# Design review of a minibinder for a Mur ligase C-terminal domain

A leucine lies at the heart of this site, touched by both helices of the starting 66-residue binder. It belongs to a Mur ligase C-terminal domain-containing protein from Sphingomonadales, and the target sequence may cover just one domain. All structures and outcomes here are model predictions, with nothing measured experimentally.

Target: MLRHQGAVHVPEAAMRAAADWAHWPARMQRLGDGPLRARLPEGSDLWLDGAHNPNAAQPVARALRTLARGRPVTLVIGMLANKEADAVLRILAPSVHRLVAVPVPGHAHHAPDALATIGRDLGLAVETAPTIPAALDRVDAARLVLIAGSLYLAGEVLALNDEVPD

Starting binder: SEKEKKKKKLLAAIPYIIRYLLNYFELLEEAKKNGGDDEEAEKIIKAIKDLIEELIEAIKEFKKLQ

Predicted complex (target, then binder):
Amino acid sequence: MLRHQGAVHVPEAAMRAAADWAHWPARMQRLGDGPLRARLPEGSDLWLDGAHNPNAAQPVARALRTLARGRPVTLVIGMLANKEADAVLRILAPSVHRLVAVPVPGHAHHAPDALATIGRDLGLAVETAPTIPAALDRVDAARLVLIAGSLYLAGEVLALNDEVPD
Amino acid sequence: SEKEKKKKKLLAAIPYIIRYLLNYFELLEEAKKNGGDDEEAEKIIKAIKDLIEELIEAIKEFKKLQ
């Protein structure tokens, strides 16, 4: 089904995605209009990346410095229990101003309070939220928002923003 | 239903992981081109292996819901 619906579009979409990735070496995806994007103040950007281990986090940290264009960066993060949260957050922290920690429902994950503690120790303003929508509702001024930390969280975000292919 | 919501999340996650893998293959090619930086290449290879494991698990979960 996915392949059938996307067969004609997938080659072209893959070529566009590859061109975007060559310019931005991170695999970051800007979210389009949708229910999650609509929760953010006008002028905000909403980005998504797995960033689930130190190797994945490095290019994200570099991309954030460019994409932010001087705006504050809010990181919404949820991480599976078997991932190196300290290492990932240490890599991202220099490019981030505020952290909102969330659970990863249905999977063993770092408690949001544990992630917030790590972020606080790294000098970030920190919060927790029970869901992705709740975390986005905490954003009260235009900024760059990155949702990261788990590929399962990325799937949830895409589903919530109506970006799942038919 | 909760089952349909879970399917939808996995249908979104699987293509996302594949795009992630394609990008890592490009990064590996670039690391090899830059004078054979073996340390950077090994990090990228490890990330690719981790992503393949994530993809397999996502597919297994999707198949359970069929």

That leucine is target Leu151. The binder's first helix meets it with Tyr16, Ile17 and Tyr20, and the second with Glu54. Each mutant is built on and compared with the running best, initially the starting binder. Residues are the binder's unless marked as the target's.

1. With isoleucine in place of Ala12, aspartate in place of Tyr16 and leucine in place of Ile17, the mutant ranks lower. No reliable binding arrangement emerges. Tyr16 had hydrogen-bonded to the target backbone and lain against target Leu48, Leu151, Ala154 and Leu158. A short, charged side chain probably suits that greasy pocket poorly, though the other swaps may contribute.

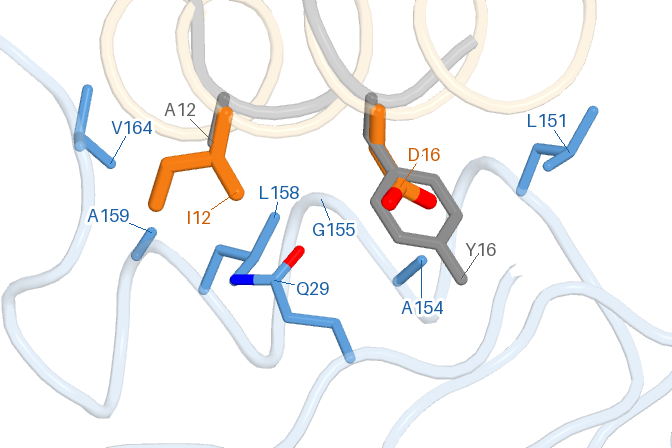
Asp16 and Ile12 overlaid on the earlier pose near target Leu151, Leu158 and Val164, with old side chains gray, new ones orange and target residues blue. Only one of the repeated predictions is pictured each time, with dashes for its possible hydrogen bonds; the discussion ignores those that don't recur across predictions.

2. Valine in place of Ala12 and glutamate in place of Tyr20 also rank lower. The model cannot place this binder with confidence. Tyr20 had hydrogen-bonded to target Asp49 and the backbone of target Ala51. Glutamate would bring like charge toward that aspartate, a plausible but unisolated cause.

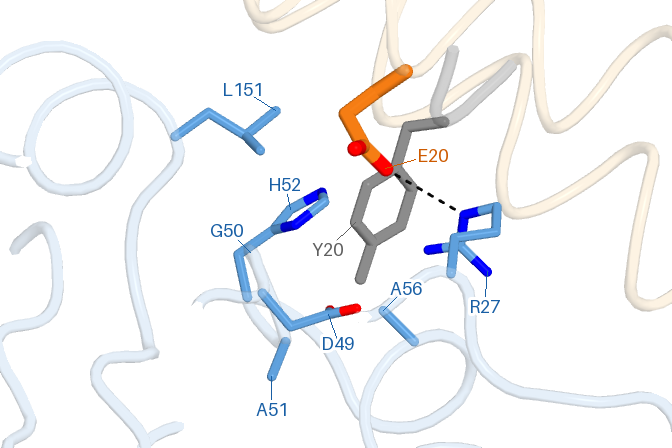
Glu20 with target Arg27, Asp49 and Ala51.

3. Alanine in place of Tyr16, with threonine in place of Tyr24, gives a lower-ranking mutant. Its position on the target is uncertain. Tyr16 had filled the leucine pocket and Tyr24 had hydrogen-bonded to target Arg27, and the small replacements probably reach neither.

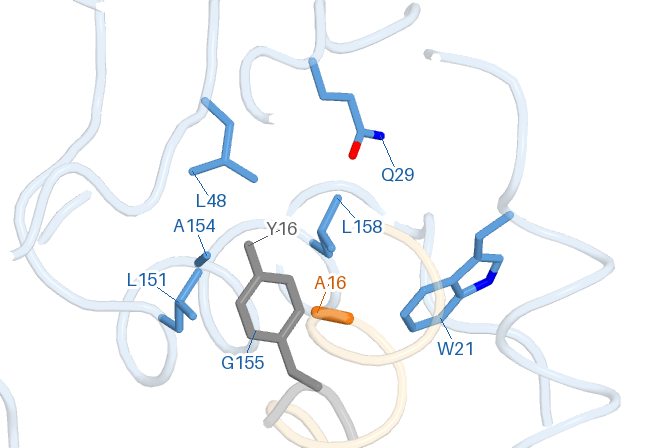
Ala16 with target Leu48, Leu151 and Leu158.

4. Phenylalanine in place of Leu11 leaves the ranking about the same. The ring rests on target Val164, which leucine only grazed. Tyr16 loses target Leu48, however, and Arg19 nears the like-charged target Arg27, perhaps offsetting the gain.

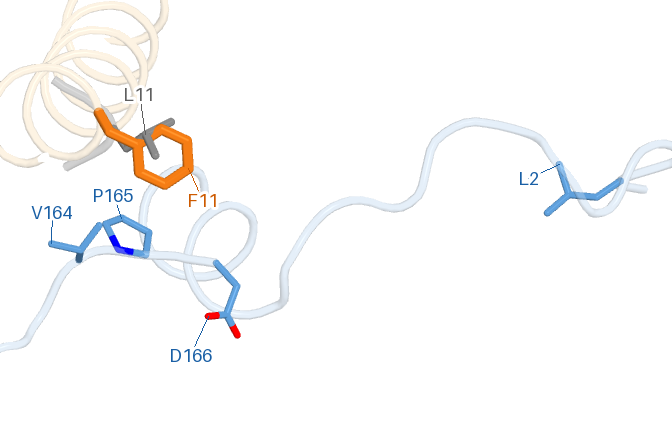
Phe11 beside target Val164 and Pro165.

5. The mutant with threonine in place of Glu54 and isoleucine in place of Ala58 ranks higher and becomes the running best. Thr54 gives up a salt bridge to target Lys83 but stays on target Leu151. Ile58 lies against target Tyr152, which alanine hardly reached. The binder shifts, and Glu57 gains a hydrogen bond to that tyrosine. Better nonpolar coverage may explain the result, but neither swap is tested alone.

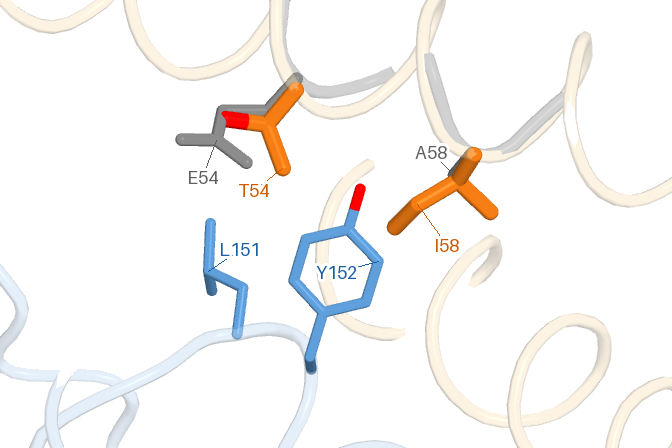
Thr54 and Ile58 at target Leu151 and Tyr152, with the old binder overlaid on the new pose.

6. Glutamine in place of Pro15 makes little difference to the rank. Either side chain leans on target Pro165, while the hydrogen bond to target Tyr152 passes from Glu57 to Glu61. Pro15 stays.

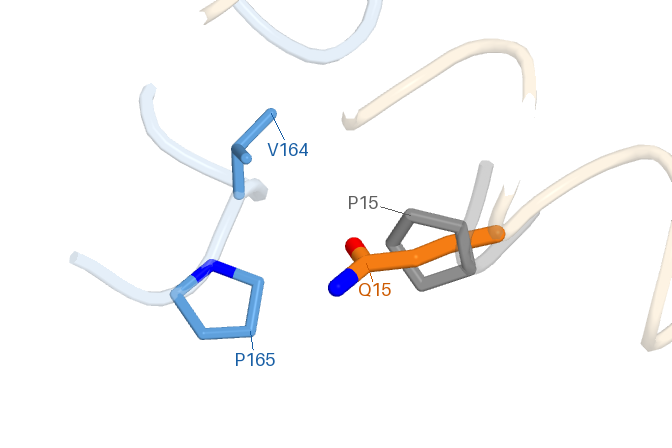
Gln15 near target Val164 and Pro165.

7. Arginine in place of Lys8, alanine in place of Lys9 and aspartate in place of Glu61 together rank higher, making a new running best. Arg8 keeps the salt bridge to target Asp162, leaves target Val164 and adds a hydrogen bond to the backbone of target Ala159. Ala9 still touches target Glu156. Position 61 trades target His107 for a hydrogen bond to target Tyr152, displacing Glu57 as its partner. The credit cannot be divided among the swaps.

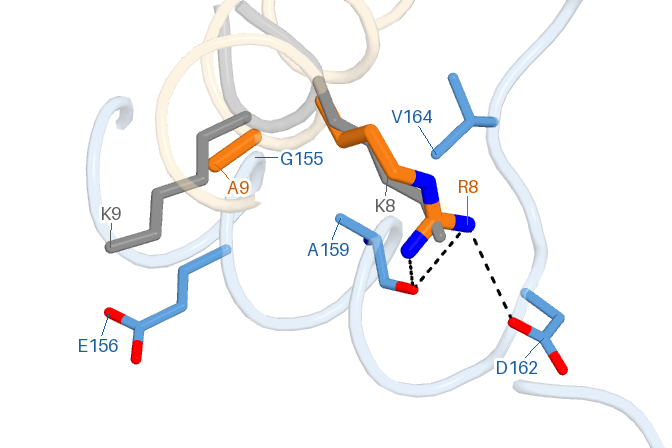
Arg8 and Ala9 facing target Glu156, Ala159 and Asp162.

8. With valine in place of Ala9, the design ranks far lower. Valine keeps target Glu156 and adds contact with target Gly155. Since the longer lysine was accommodated earlier, the trouble may be branching next to the backbone, which can crowd closely paired helices and is less favorable to helix formation.

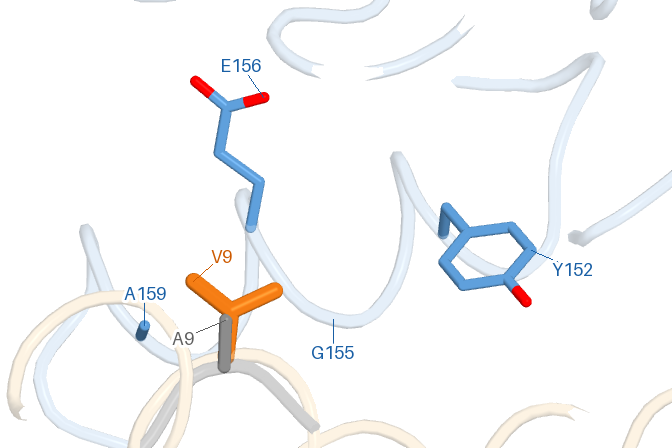
Valine in place of Ala9 near target Gly155 and Glu156, with the old binder overlaid on the new pose.

9. Isoleucine in place of Glu57 ranks roughly level with the running best. Both side chains only skim target Tyr152. The binder shifts and Asp61 loses its hydrogen bond to that residue, suggesting the bond is dispensable.

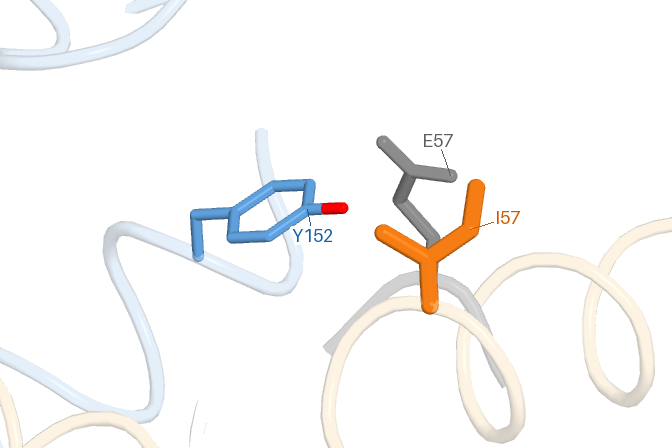
Ile57 near target Tyr152.

10. Methionine in place of Asp50 ranks far lower. Aspartate had hydrogen-bonded to target His52, whereas methionine merely brushes target Lys83. A polar partner seems to have been lost with nothing useful gained.

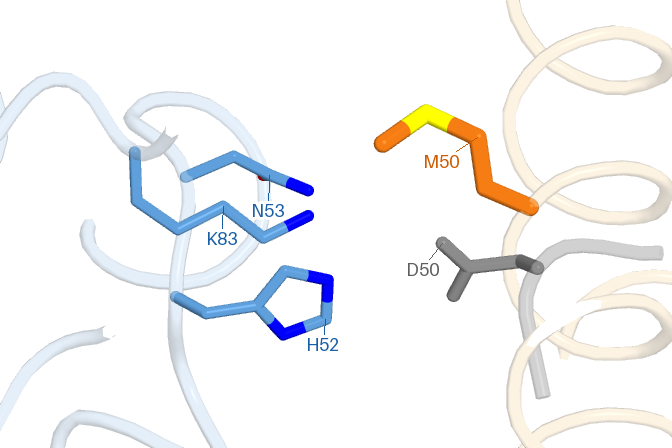
Met50 with target His52, Asn53 and Lys83.

11. On its own, leucine in place of Tyr16 lowers the rank. In the running best, tyrosine hydrogen-bonds to the backbone of target Arg27 and Gly50 and contacts target Leu151, Ala154 and Leu158. Leucine retains only target Leu151, so hydrophobicity without the ring's reach and hydroxyl appears insufficient.

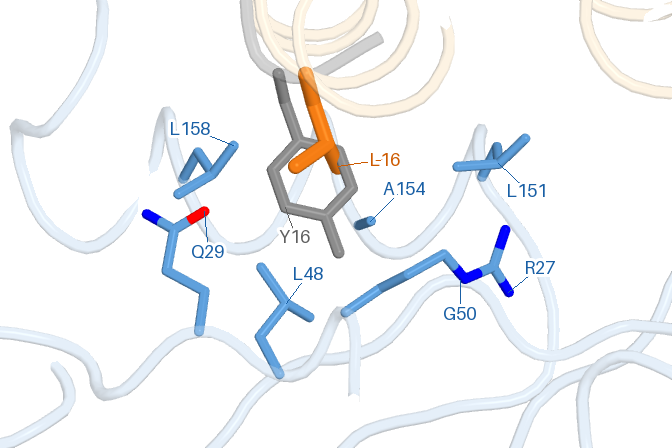
Leu16 among target Arg27, Gly50, Leu151 and Leu158.

12. Phenylalanine in place of Tyr20, leucine in place of Asn23 and glutamine in place of Asp61 yield a mutant that ranks far lower. Phe20 cannot make tyrosine's hydrogen bond to target Asp49 and also leaves target Leu151. Leu23 lets go of target Pro25, and Gln61 loses the bond to target Tyr152. Because that last bond seemed dispensable earlier, suspicion falls mainly on the first helix.

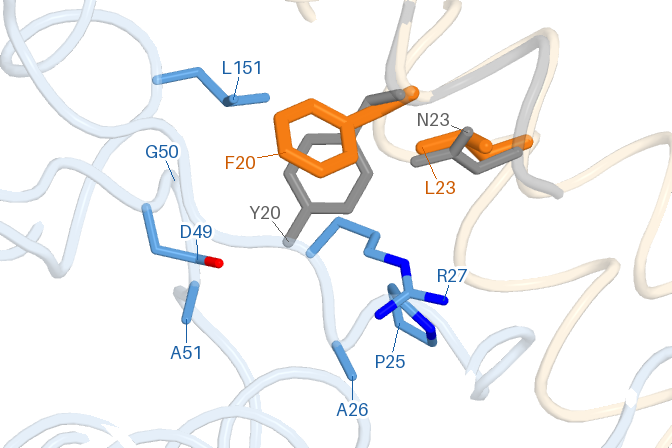
Phe20 and Leu23 near target Pro25, Arg27 and Asp49.

13. Isoleucine in place of Tyr16, combined with tyrosine in place of Glu40, ranks far lower. No trustworthy complex is predicted. Glu40 had only fleeting contact with target Trp24, so removing Tyr16 from its pocket is the likelier cause.

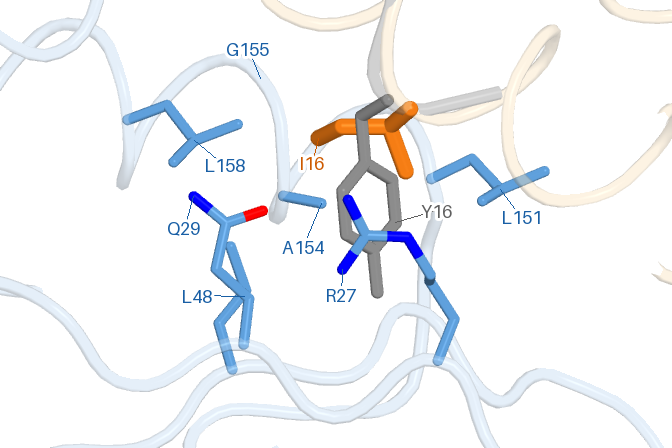
Ile16 overlaid on the earlier pose among target Leu48, Leu151 and Leu158.

14. The rank hardly moves with alanine in place of Leu27. Contacts with target Trp24 and Pro25 disappear, while Leu51 settles against target Leu151. The leucine at 27 looks nonessential, though it remains in the running best.

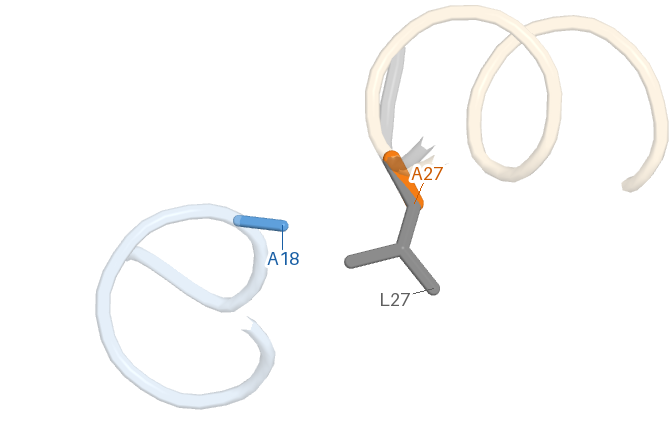
Alanine in place of Leu27 with target Ala18, the old binder overlaid on the new pose.

15. A mutant with serine in place of Tyr16, proline in place of Glu57 and histidine in place of Asp61 ranks far lower. It has no dependable placement. Serine has a hydroxyl but is probably too short to span the pocket, proline may disrupt the second helix, and Asp61 is no longer there to bond to target Tyr152.

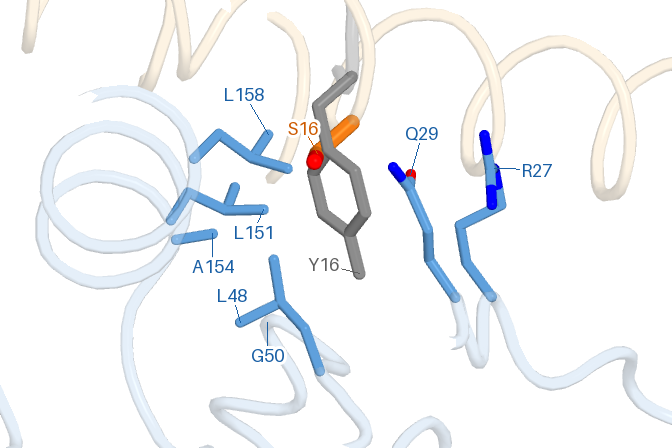
Ser16 overlaid on the earlier pose near target Arg27, Gly50 and Leu151.

16. Leucine in place of Ala12 ranks far higher and takes over as the running best. Alanine had touched target Gly155 and Val164, whereas leucine extends across target Leu158, Ala159 and Val164, apparently filling spare hydrophobic space. Tyr16 gains contact with target Pro165, and Asn23 hydrogen-bonds to the backbone of target Ala26. Unlike the isoleucine and valine tried here alongside other swaps, leucine branches away from the backbone, which may help it fit.

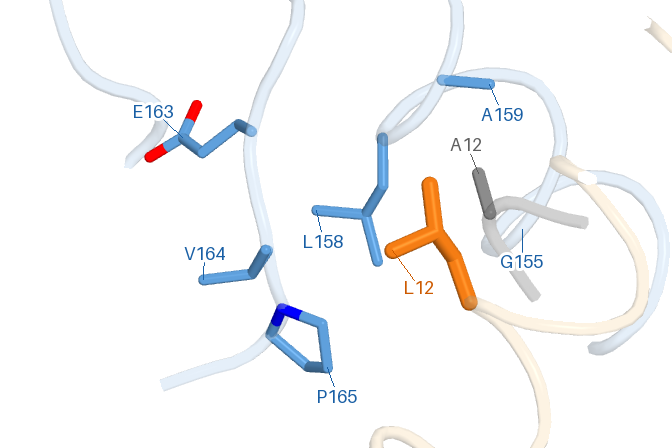
Leu12 against target Leu158, Ala159 and Val164.

17. With arginine in place of Tyr24 and alanine in place of Glu40, the mutant ranks far lower. Tyr24 had lain on target Trp24 and Pro25 and hydrogen-bonded to target Asn55, but arginine scarcely reaches the proline. Ala40 loses glutamate's hydrogen bonds to target His23 and Trp24. Both swaps appear to loosen the hold on this loop.

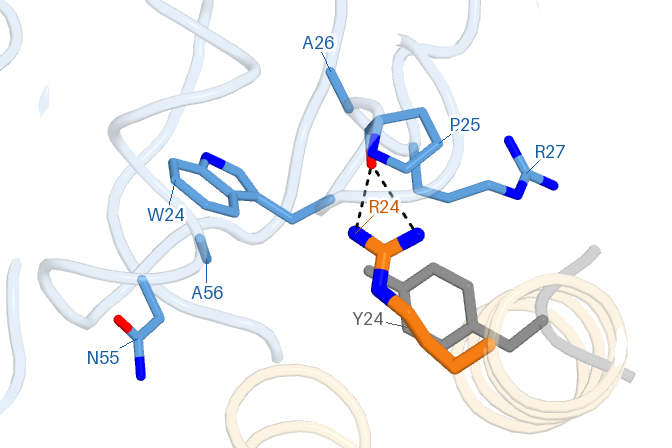
Arg24 near target Trp24, Pro25 and Asn55.

18. Arginine in place of Tyr24, now with glutamine in place of Thr54, again ranks far lower. Arg24 contacts target Trp24 and bonds to the backbone of target Pro25, and Gln54 adds a hydrogen bond to target His52. Yet the bond to target Asn55 is gone, and Tyr16 loses target Leu48 and Pro165. Arg24 is common to both mutants, which implicates it without isolating it.

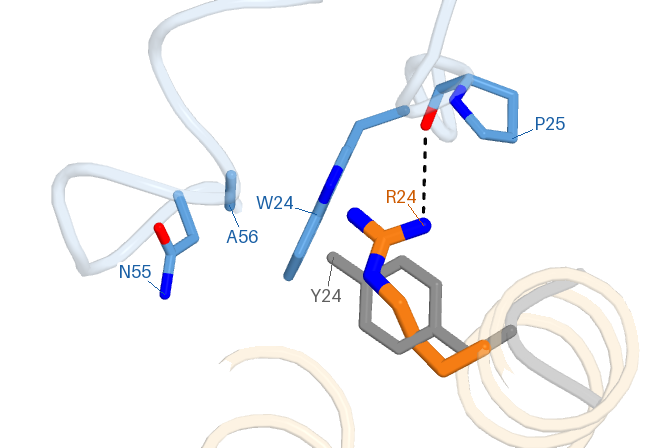
Arg24 with target Trp24, Pro25, Asn55 and Ala56.

19. Phenylalanine in place of Tyr16, lysine in place of Asn34 and alanine in place of Glu40 rank far lower. Phe16 still occupies the leucine pocket but loses the hydrogen bonds to target Gly50 and Arg27. Ala40 exchanges its bonds to target His23 and Trp24 for contact with target Trp21, while position 34 stays clear of the target. The missing hydroxyl, the missing glutamate or both could be responsible.

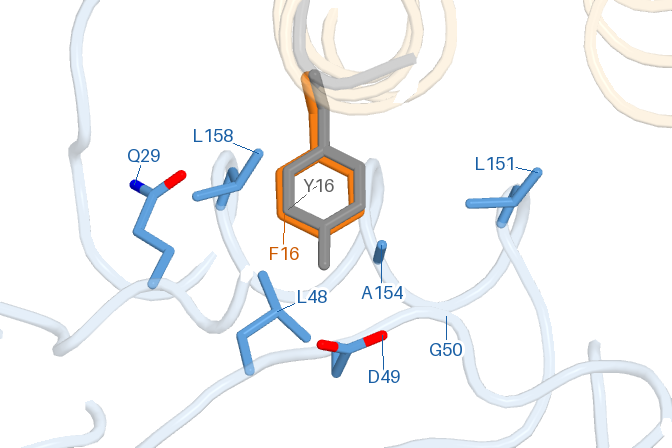
Phe16 among target Leu48, Gly50, Leu151 and Leu158.

The best design overall is mutant 16, which carries Arg8, Ala9, Leu12, Thr54, Ile58 and Asp61. It ranks far higher than the start, and its interface is predicted with confidence.

Final binder: SEKEKKKRALLLAIPYIIRYLLNYFELLEEAKKNGGDDEEAEKIIKAIKDLIETLIEIIKDFKKLQ

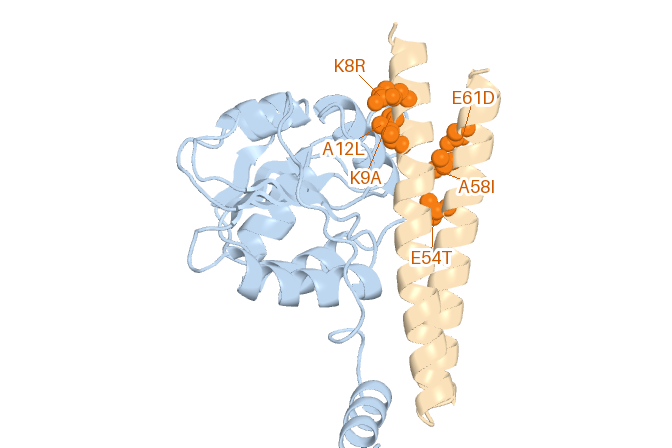
The final complex, with the target pale blue, the binder pale orange and side chains that differ from the start as orange spheres.

The predictions favor a first helix that combines hydrophobic filling with well-placed hydroxyls. Position 12 wants leucine against target Leu158, Ala159 and Val164. Position 16 wants tyrosine, its ring in the pocket around target Leu151 and its hydroxyl toward the backbone of target Gly50. Tyr20, facing target Asp49, and Tyr24, facing target Trp24 and Asn55, also look worth keeping, although they were only changed in combination.

On the second helix, the predictions favor Asp50, which bonded to target His52 when tested, and the pairing of Thr54 and Ile58 over target Leu151 and Tyr152. More tentatively, they favor Glu40 at target His23 and Trp24. Positions 11, 15, 27 and 57 each tolerate the single swap tried. They argue against valine at 9, methionine at 50, arginine at 24 and every replacement tried for Tyr16.